The target is a ribonuclease P complex subunit from Agaricomycetes.

Target sequence: MYFDLNAQSQAHIDLLIHLGYTVIALNQTIQSKYDPKKHKNTLSDIPPRPGIVFLKRLTIILDAESEKGFNLTSNHAAFFAGYDIIALMPTTQATLSAACLTHTQPSPLTTHIISIPLTLPRLPFHLKHTLIRTAIKNGAVFEIPYTGALTAPTNWWASAREVVRVTKGKGIVVSSGAEEAGDLRAPRDIANLVSLLGLPQDAAHAALTKEPKSLVLRARTRKTYRAVLSEPTVVIPEGWQPPVTTAQESTTTPDSTSSTGKKRPREEDTSTPKDTQSKSTGEKKKKKRKKDKGGTGGTVTPS

Starting minibinder: GALEIVELMAEEKKRAAEDIGMVLLEEKIFDESDYFLVELKYRDKEGNIALFRFRFDKNAKWLSATPEIEINGVHFSH

Structure prediction before any mutation:
């Protein structure tokens, strides 16, 4: 099961499927910030196919203008809800820090992919280890689009090696980012290319398989399927006790001691409380982050 | 007993899916030796076929810390 989470054109889908990709994300790119007067979701719905999953991705290229804000906020949640995956491509040190620290925090607006511009002569920021570690710990990945290996090989090779070096091969995904169908490559060919960046064979393979799979699962859990996949919260009516001696199936021993303590009837609250037994979300969100990677997404022309 | 609690939890999951526009196609509850398994199959708004699997122990305690999803026959497991 191979992933391309950065497909630039709907016209490429049949070729990507033929090459062996089974999960494909179509990408729309916006520059600097979301503008509700200008921007709309330009990605068409693709008819479902057996054995294939189509996703919608938004990439925001963050530049110096973005340092004042880029409207990835709850005020605009309805717009961002139309995408399965949010990616940020920082191009300044401040936007790198914001992408890695602020925007990887768990929310409906979480950034899943940090794209680094790989075709520039030099990276426009320092890839600080603490930023990378924080972003990865929050569940984000650093993207290496392979199109730059074809279009700007000298710059791509230098920058992609630096990405692999500072990440230590952790939290990397590989994607196409290709404007032209002729630049698309089969997954095994790309795994071989990426292994030359200093990734072990297992990590190079994982960058096309396990890493993007885990990312898609996290993105879908948080955004689309959050309530469906989360631990259920059942309000047990006051005074209800499980039958201790009822041999329903296996052990009916002493579960009455695990009664919840919620006092409300279960029926009226089915649409309501996710309480108690669903533990608090006590996981600490790491806020302080720095780090990003990638270098694609910015080349997609909407429309 | 415990099966009835598992059925209540399955009802919560079905309501959550309905709230996001999914249409239930099939529900199966299996009483296995060591756990209960709930399988819920849906069609989403885009026409995808989604299958969710949830496991509970015999005390109706949640075991599905890692999501089990299948979409159009593509398995997502961690």
């Amino acid at each position: 099961m191979y992933f391309d989470l950065n497909a630039q054109s709907q016209a490429h889908i049949d070729l990507l499927i033929h090459l062996g990709y089974t999960v494909i994300a179509l990408n729309q790119t916006i520059q600097s910030k979301y503008d509700p007067k200008k921007h709309k979701n330009t990605l068409s719905d693709i008819p479902p196919r057996p054995g294939i999953v189509f996703l919608k991705r938004l990439t925001i290229i963050l530049d110096a203008e973005s340092e004042k804000g880029f409207n990835l906020t709850s005020n605009h949640a309805a717009f961002f809800a139309g995408y399965d995956i949010i990616a940020l491509m920082p191009t300044t040190q401040a936007t790198l820090s914001a992408a890695c620290l602020t925007h990887t925090q768990p929310s409906p607006l979480t950034t899943h992919i940090i794209s680094i511009p790989l075709t520039l002569p030099r990276l426009p920021f320092h890839l600080k280890h603490t930023l990378i570690r924080t972003a990865i710990k929050n569940g984000a990945v650093f993207e290496i689009p392979y199109t730059g290996a074809l279009t700007a090989p000298t710059n791509w090779w230098a920058s992609a090696r630096e990405v692999v070096r500072v990440t230590k091969g952790k939290g990397i995904v590989v994607s196409s980012g290709a404007e032209e169908a002729g630049d698309l490559r089969a997954p095994r060919d790309i795994a071989n290319l990426v292994s030359l960046l200093g990734l072990p064979q297992d990590a190079a393979h994982a960058a096309l398989t396990k890493e993007p799979k885990s990312l898609v699962l996290r993105a879908r859990t948080r955004k689309t399927y959050r309530a469906v996949l989360s631990e259920p919260t059942v309000v047990i009516p006051e005074g209800w006790q499980p039958p201790v001696t009822t041999a329903q199936e296996s052990t009916t021993t002493p579960d009455s001691t695990s009664s919840t303590g919620k006092k409300r009837p279960r029926e009226e609250d089915t649409s309501t409380p996710k309480d108690t037994q669903s533990k608090s979300t006590g996981e600490k969100k790491k806020k302080k982050r720095k780090k990003d990677k990638g270098g694609t997404g910015g080349t997609v022309t909407p429309s | 007993g415990a099966l009835e609690i598992v059925e209540l939890m399955a009802e919560e999951k079905k309501r959550a899916a309905e709230d996001i526009g999914m249409v239930l196609l099939e529900e199966k509850i299996f009483d296995e030796s060591d756990y209960f398994l709930v399988e819920l199959k849906y069609r989403d708004k885009e026409g995808n076929i989604a299958l969710f699997r949830f496991r509970f122990d015999k005390n109706a305690k949640w075991l599905s810390a890692t999501p089990e999803i299948e979409i159009n026959g593509v398995h997502f497991s961690h």

Every structure and outcome here is computed, with designs judged at the modelled interface rather than measured.

Do M9R and N59D raise, lower or preserve predicted binding, with the starting design as the baseline?

Prediction: They preserve it, and neither is kept. In the binder's first helix, M9 packs against the target's P232 and V234. Arginine keeps the proline contact and hydrogen-bonds to the V234 backbone instead, apparently an even trade. Loop position 59 makes no lasting contact either way.

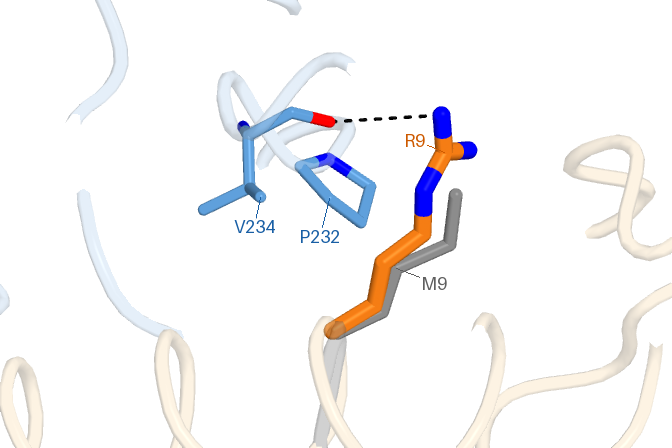
M9R beside the target's P232 and V234, with the old side chain gray, the new one orange and target residues blue. Here and below, any dashes link polar atoms that lie close in one sampled model; the text goes by what most predictions agree on, which may be fewer bonds.

Is the M22Q candidate predicted to be the better binder?

Prediction: No, worse, and it is dropped. The binder's loop residue M22 rests against the target's Y225, and glutamine leaves the model without a reliable pose. A polar amide may suit that aromatic ring less well than greasy methionine.

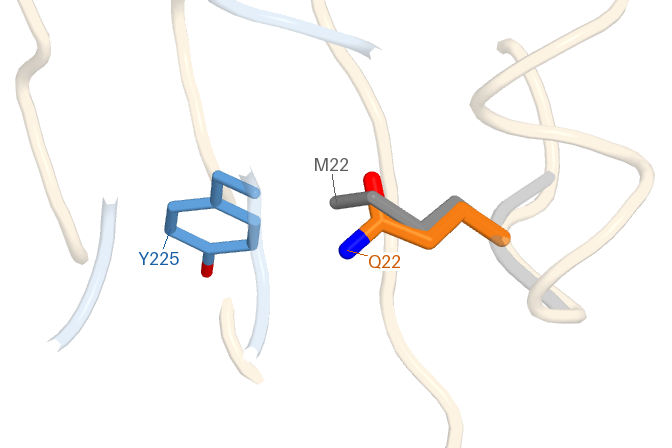
M22Q near the target's Y225.

Are A16N and H75N an upgrade?

Prediction: No, more of a sidegrade, so the baseline stands. Helical A16 sits against the target's A227 and V228. In a different pose, asparagine hydrogen-bonds to the A227 backbone but leaves V228, perhaps cancelling any gain. Position 75 only grazes the target with either residue.

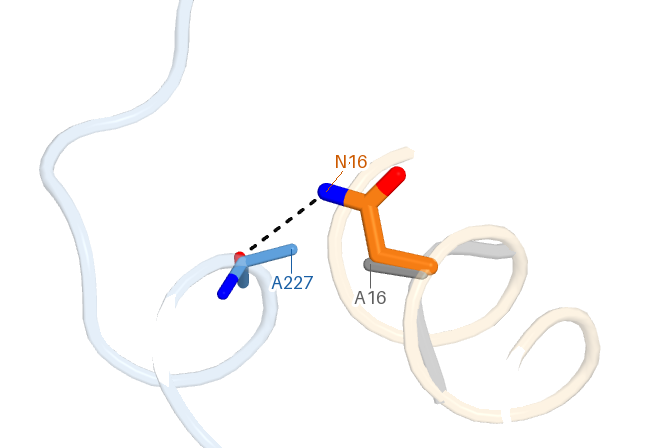
A16N beside the target's A227.

Is the target expected to be bound less tightly after F52I and F76M?

Prediction: Yes, far less tightly, and both are discarded. On the binder's third strand, F52 covers the target's Y225, V228 and L229; on the fifth, F76 meets the target's F3, V23, V53 and V216. The candidate has no dependable pose. Removing two broad rings probably leaves these hydrophobic patches poorly filled, though the blame cannot be divided.

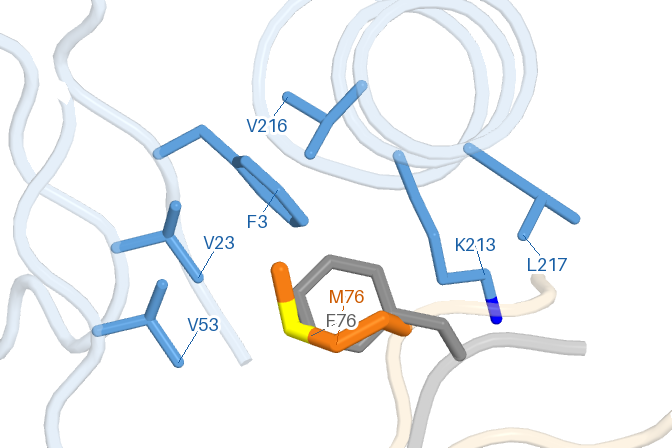
F76M among the target's F3, V23, V53 and V216.

Would L8R and I69L disrupt predicted binding?

Prediction: No, they greatly enhance it, and this becomes the baseline. Helical L8 lies against the target's V234 and R266, whereas arginine hardly reaches the target. On the fourth strand, leucine 69 keeps isoleucine's contacts with the target's L217 and Y225 and exchanges L229 for R220. As the pose shifts, the binder's W62 and A65 pick up L229. Leucine's different branching may seat the sheet better, but neither change is tested alone.

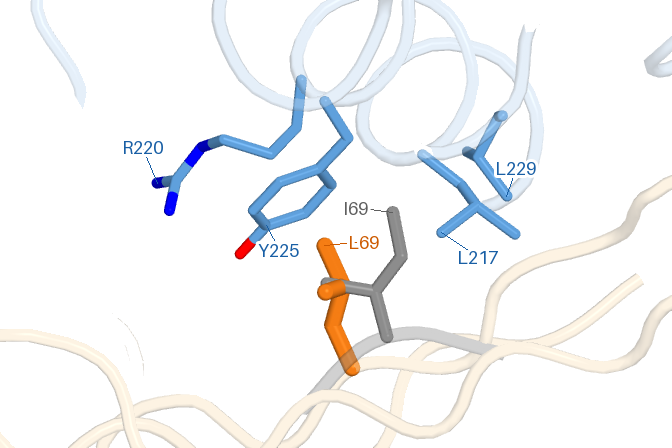
I69L with the target's L217, R220, Y225 and L229.

Do K13F and F76L increase predicted binding, decrease it or leave it unchanged?

Prediction: Essentially unchanged, and neither is adopted. Helical K13 hydrogen-bonds to the target's backbone at A227, V228 and S230; phenylalanine cannot, and retains only packing against P232. Leucine 76 covers less of its patch than the ring does, but reaches the target's M1, F3 and L217. New contacts from the binder's V74 and S77 may compensate.

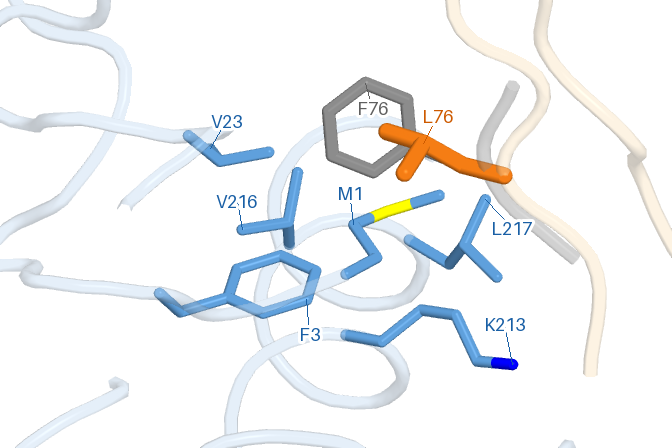
F76L near the target's M1, F3 and L217.

Is the candidate with E4N and E68S predicted to bind better?

Prediction: No, comparably, so the baseline stays. Helix position 4 has no consistent partner before or after, and strand position 68 merely brushes the target's L217. There seems little here to lose.

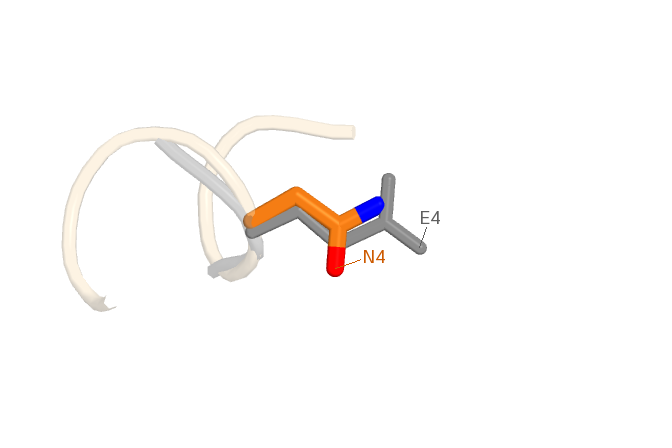
E4N, with no target residue close enough to draw.

Is N48W an upgrade?

Prediction: Yes, an upgrade, and it joins the baseline. On the third strand, asparagine scarcely reaches the target's R220. Tryptophan packs against both R220 and L55, and the binder's A50 settles onto the target's Y225. A large indole plausibly suits a leucine and an arginine's long side chain, enough to outweigh the binder's E46 approaching the target's like-charged D84.

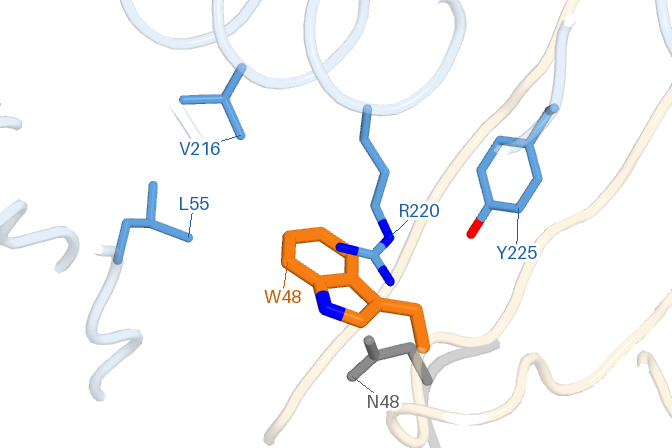
N48W with the target's L55, R220 and Y225.

Do W48Y and N72Q loosen the predicted hold on the target?

Prediction: Yes, sharply, and both are rejected. Tyrosine keeps the target's R220 but loses L55. The binder's loop residue N72 hydrogen-bonds to the target's backbone at R49 and I52; the longer glutamine bonds to the F54 backbone instead and leans on V53. A smaller ring, a displaced amide or both could be responsible.

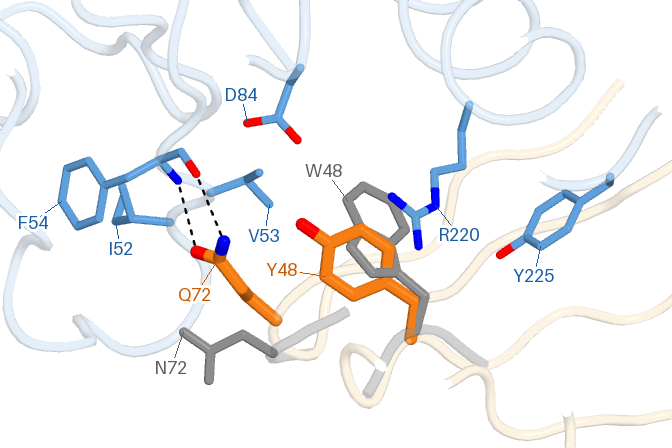
W48Y and N72Q near the target's I52, V53, F54 and R220.

Would R8Q disrupt modelled binding?

Prediction: No, binding looks undisturbed, and R8 stays. Neither side chain holds a stable target contact, which suggests that arginine's charge is not behind the earlier gain from L8R and I69L.

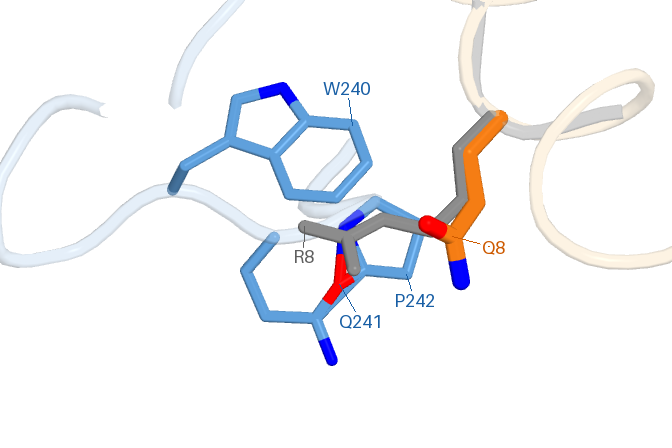
R8Q near the target's W240, Q241 and P242.

Does E4Q move predicted binding up, down or neither?

Prediction: Neither, and it is not retained. In the current baseline, E4 rests against the target's R266. Glutamine loses that contact while the binder's R8 finds the target's W240, so the R266 contact appears dispensable.

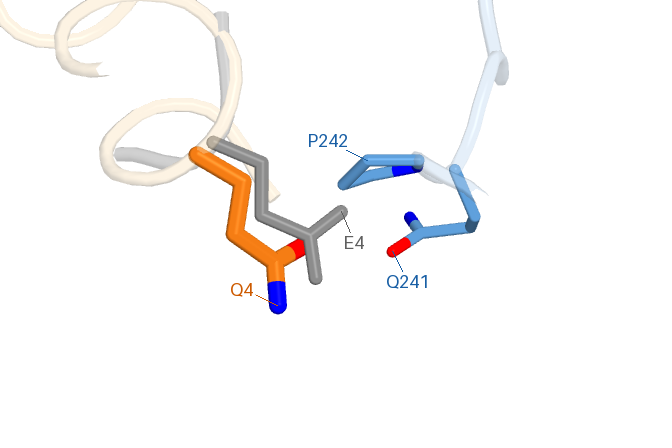
E4Q near the target's Q241 and P242.

Is the candidate with E12D and W48N predicted to be the better binder?

Prediction: No, worse, and the baseline holds. Helical E12 packs against the target's P232 and T233 and hydrogen-bonds to T233 and the V234 backbone. Aspartate, one carbon shorter, loses those bonds. W48N also undoes the helpful packing against the target's L55 and R220, so the cost of E12D alone is uncertain.

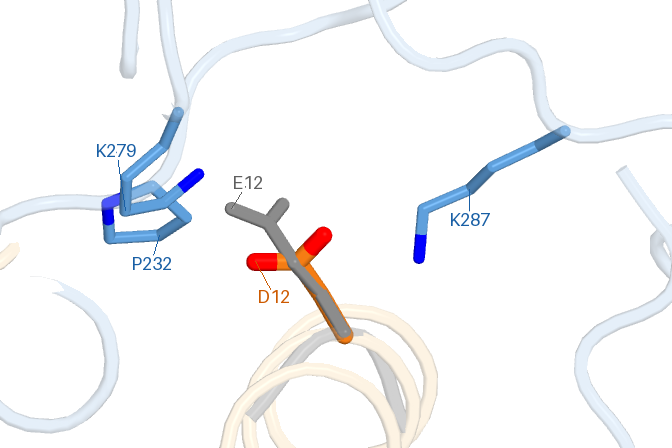
E12D near the target's P232.

Do E4W and K13F amount to an upgrade?

Prediction: No, a sidegrade, and neither carries forward. Tryptophan trades the target's R266 for a stretch including I236, W240 and P242, while phenylalanine again forfeits K13's backbone hydrogen bonds. Gain and loss might cancel, but K13F also appears in an earlier neutral candidate, so the added packing may simply be worth little.

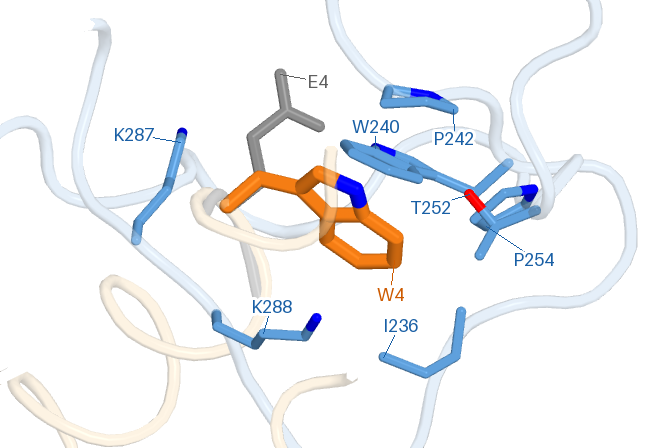
E4W beside the target's I236, W240 and P242.

Is the target expected to be bound less tightly after I29L and N59A?

Prediction: No, about equally tightly, leaving the baseline as it is. Position 29, on the first strand, has no regular target contact, and alanine 59 gives up only a faint brush with the target's V244 and T299.

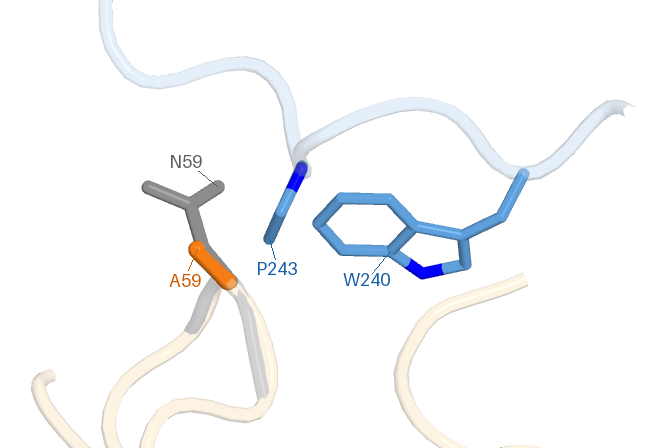
N59A near the target's W240 and P243.

Would E4L and D44M disrupt predicted binding?

Prediction: Yes, severely, and both are dropped. On the second strand, D44 forms a salt bridge with the target's R220 and a hydrogen bond to Y225. Methionine supplies neither, and the binder takes a different pose, with leucine 4 against the target's P242. Since position 4 tolerates asparagine, glutamine and tryptophan, D44M is the likelier cause.

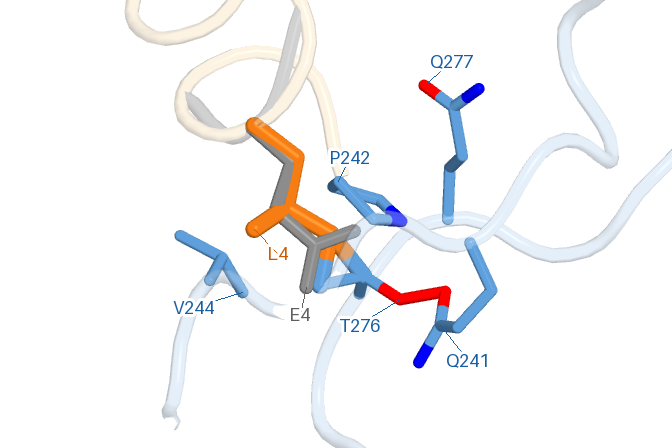
E4L near the target's Q241, P242 and V244.

Do R8E and K61Y raise, lower or preserve predicted binding?

Prediction: They preserve it, and neither is kept. Position 8 remains without a firm partner despite the charge reversal, and loop position 61 only swaps a glancing contact with the target's T296 for one with R264.

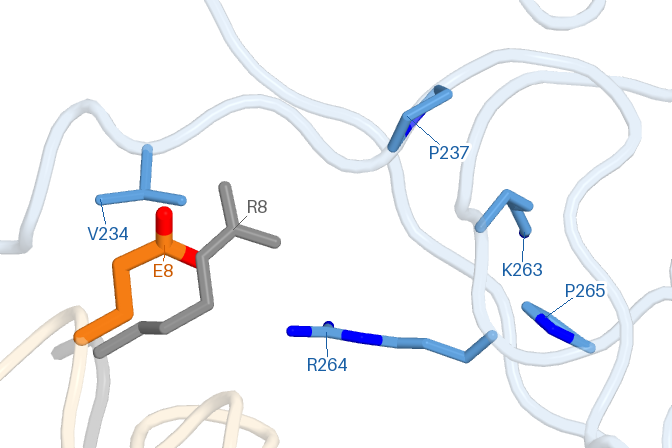
R8E near the target's V234, P237 and R264.

The best design carries L8R, I69L and N48W. It is predicted to bind far better than the start, with a confidently modelled interface.

Final sequence: GALEIVERMAEEKKRAAEDIGMVLLEEKIFDESDYFLVELKYRDKEGWIALFRFRFDKNAKWLSATPELEINGVHFSH

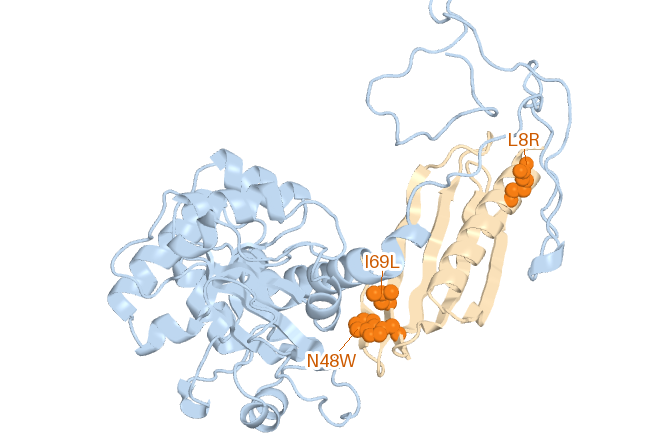
The final complex, with the target pale blue, the binder pale orange and side chains that differ from the start as orange spheres.

The predictions favor hydrophobic cover for the target's helical L217, Y225, V228 and L229, supplied by the binder's M22, F52, F54, W62, P67 and L69. Around the target's R220, they favor an acid at binder position 44 and tryptophan at 48, which also reaches the target's L55. The patch around the target's F3 takes phenylalanine at binder position 76, though leucine appears tolerable.

Polar groups seem to need the right reach: the binder's E12 to the target's T233 and V234, and its N72 to the target's backbone at R49 and I52. Binder positions 4, 13 and 59 look permissive, as does 8 among polar residues. The predictions argue against glutamine at 22 and, with less certainty because these changes come in pairs, against smaller side chains at 12, 48 or 52, a longer one at 72, and losing the charge at 44.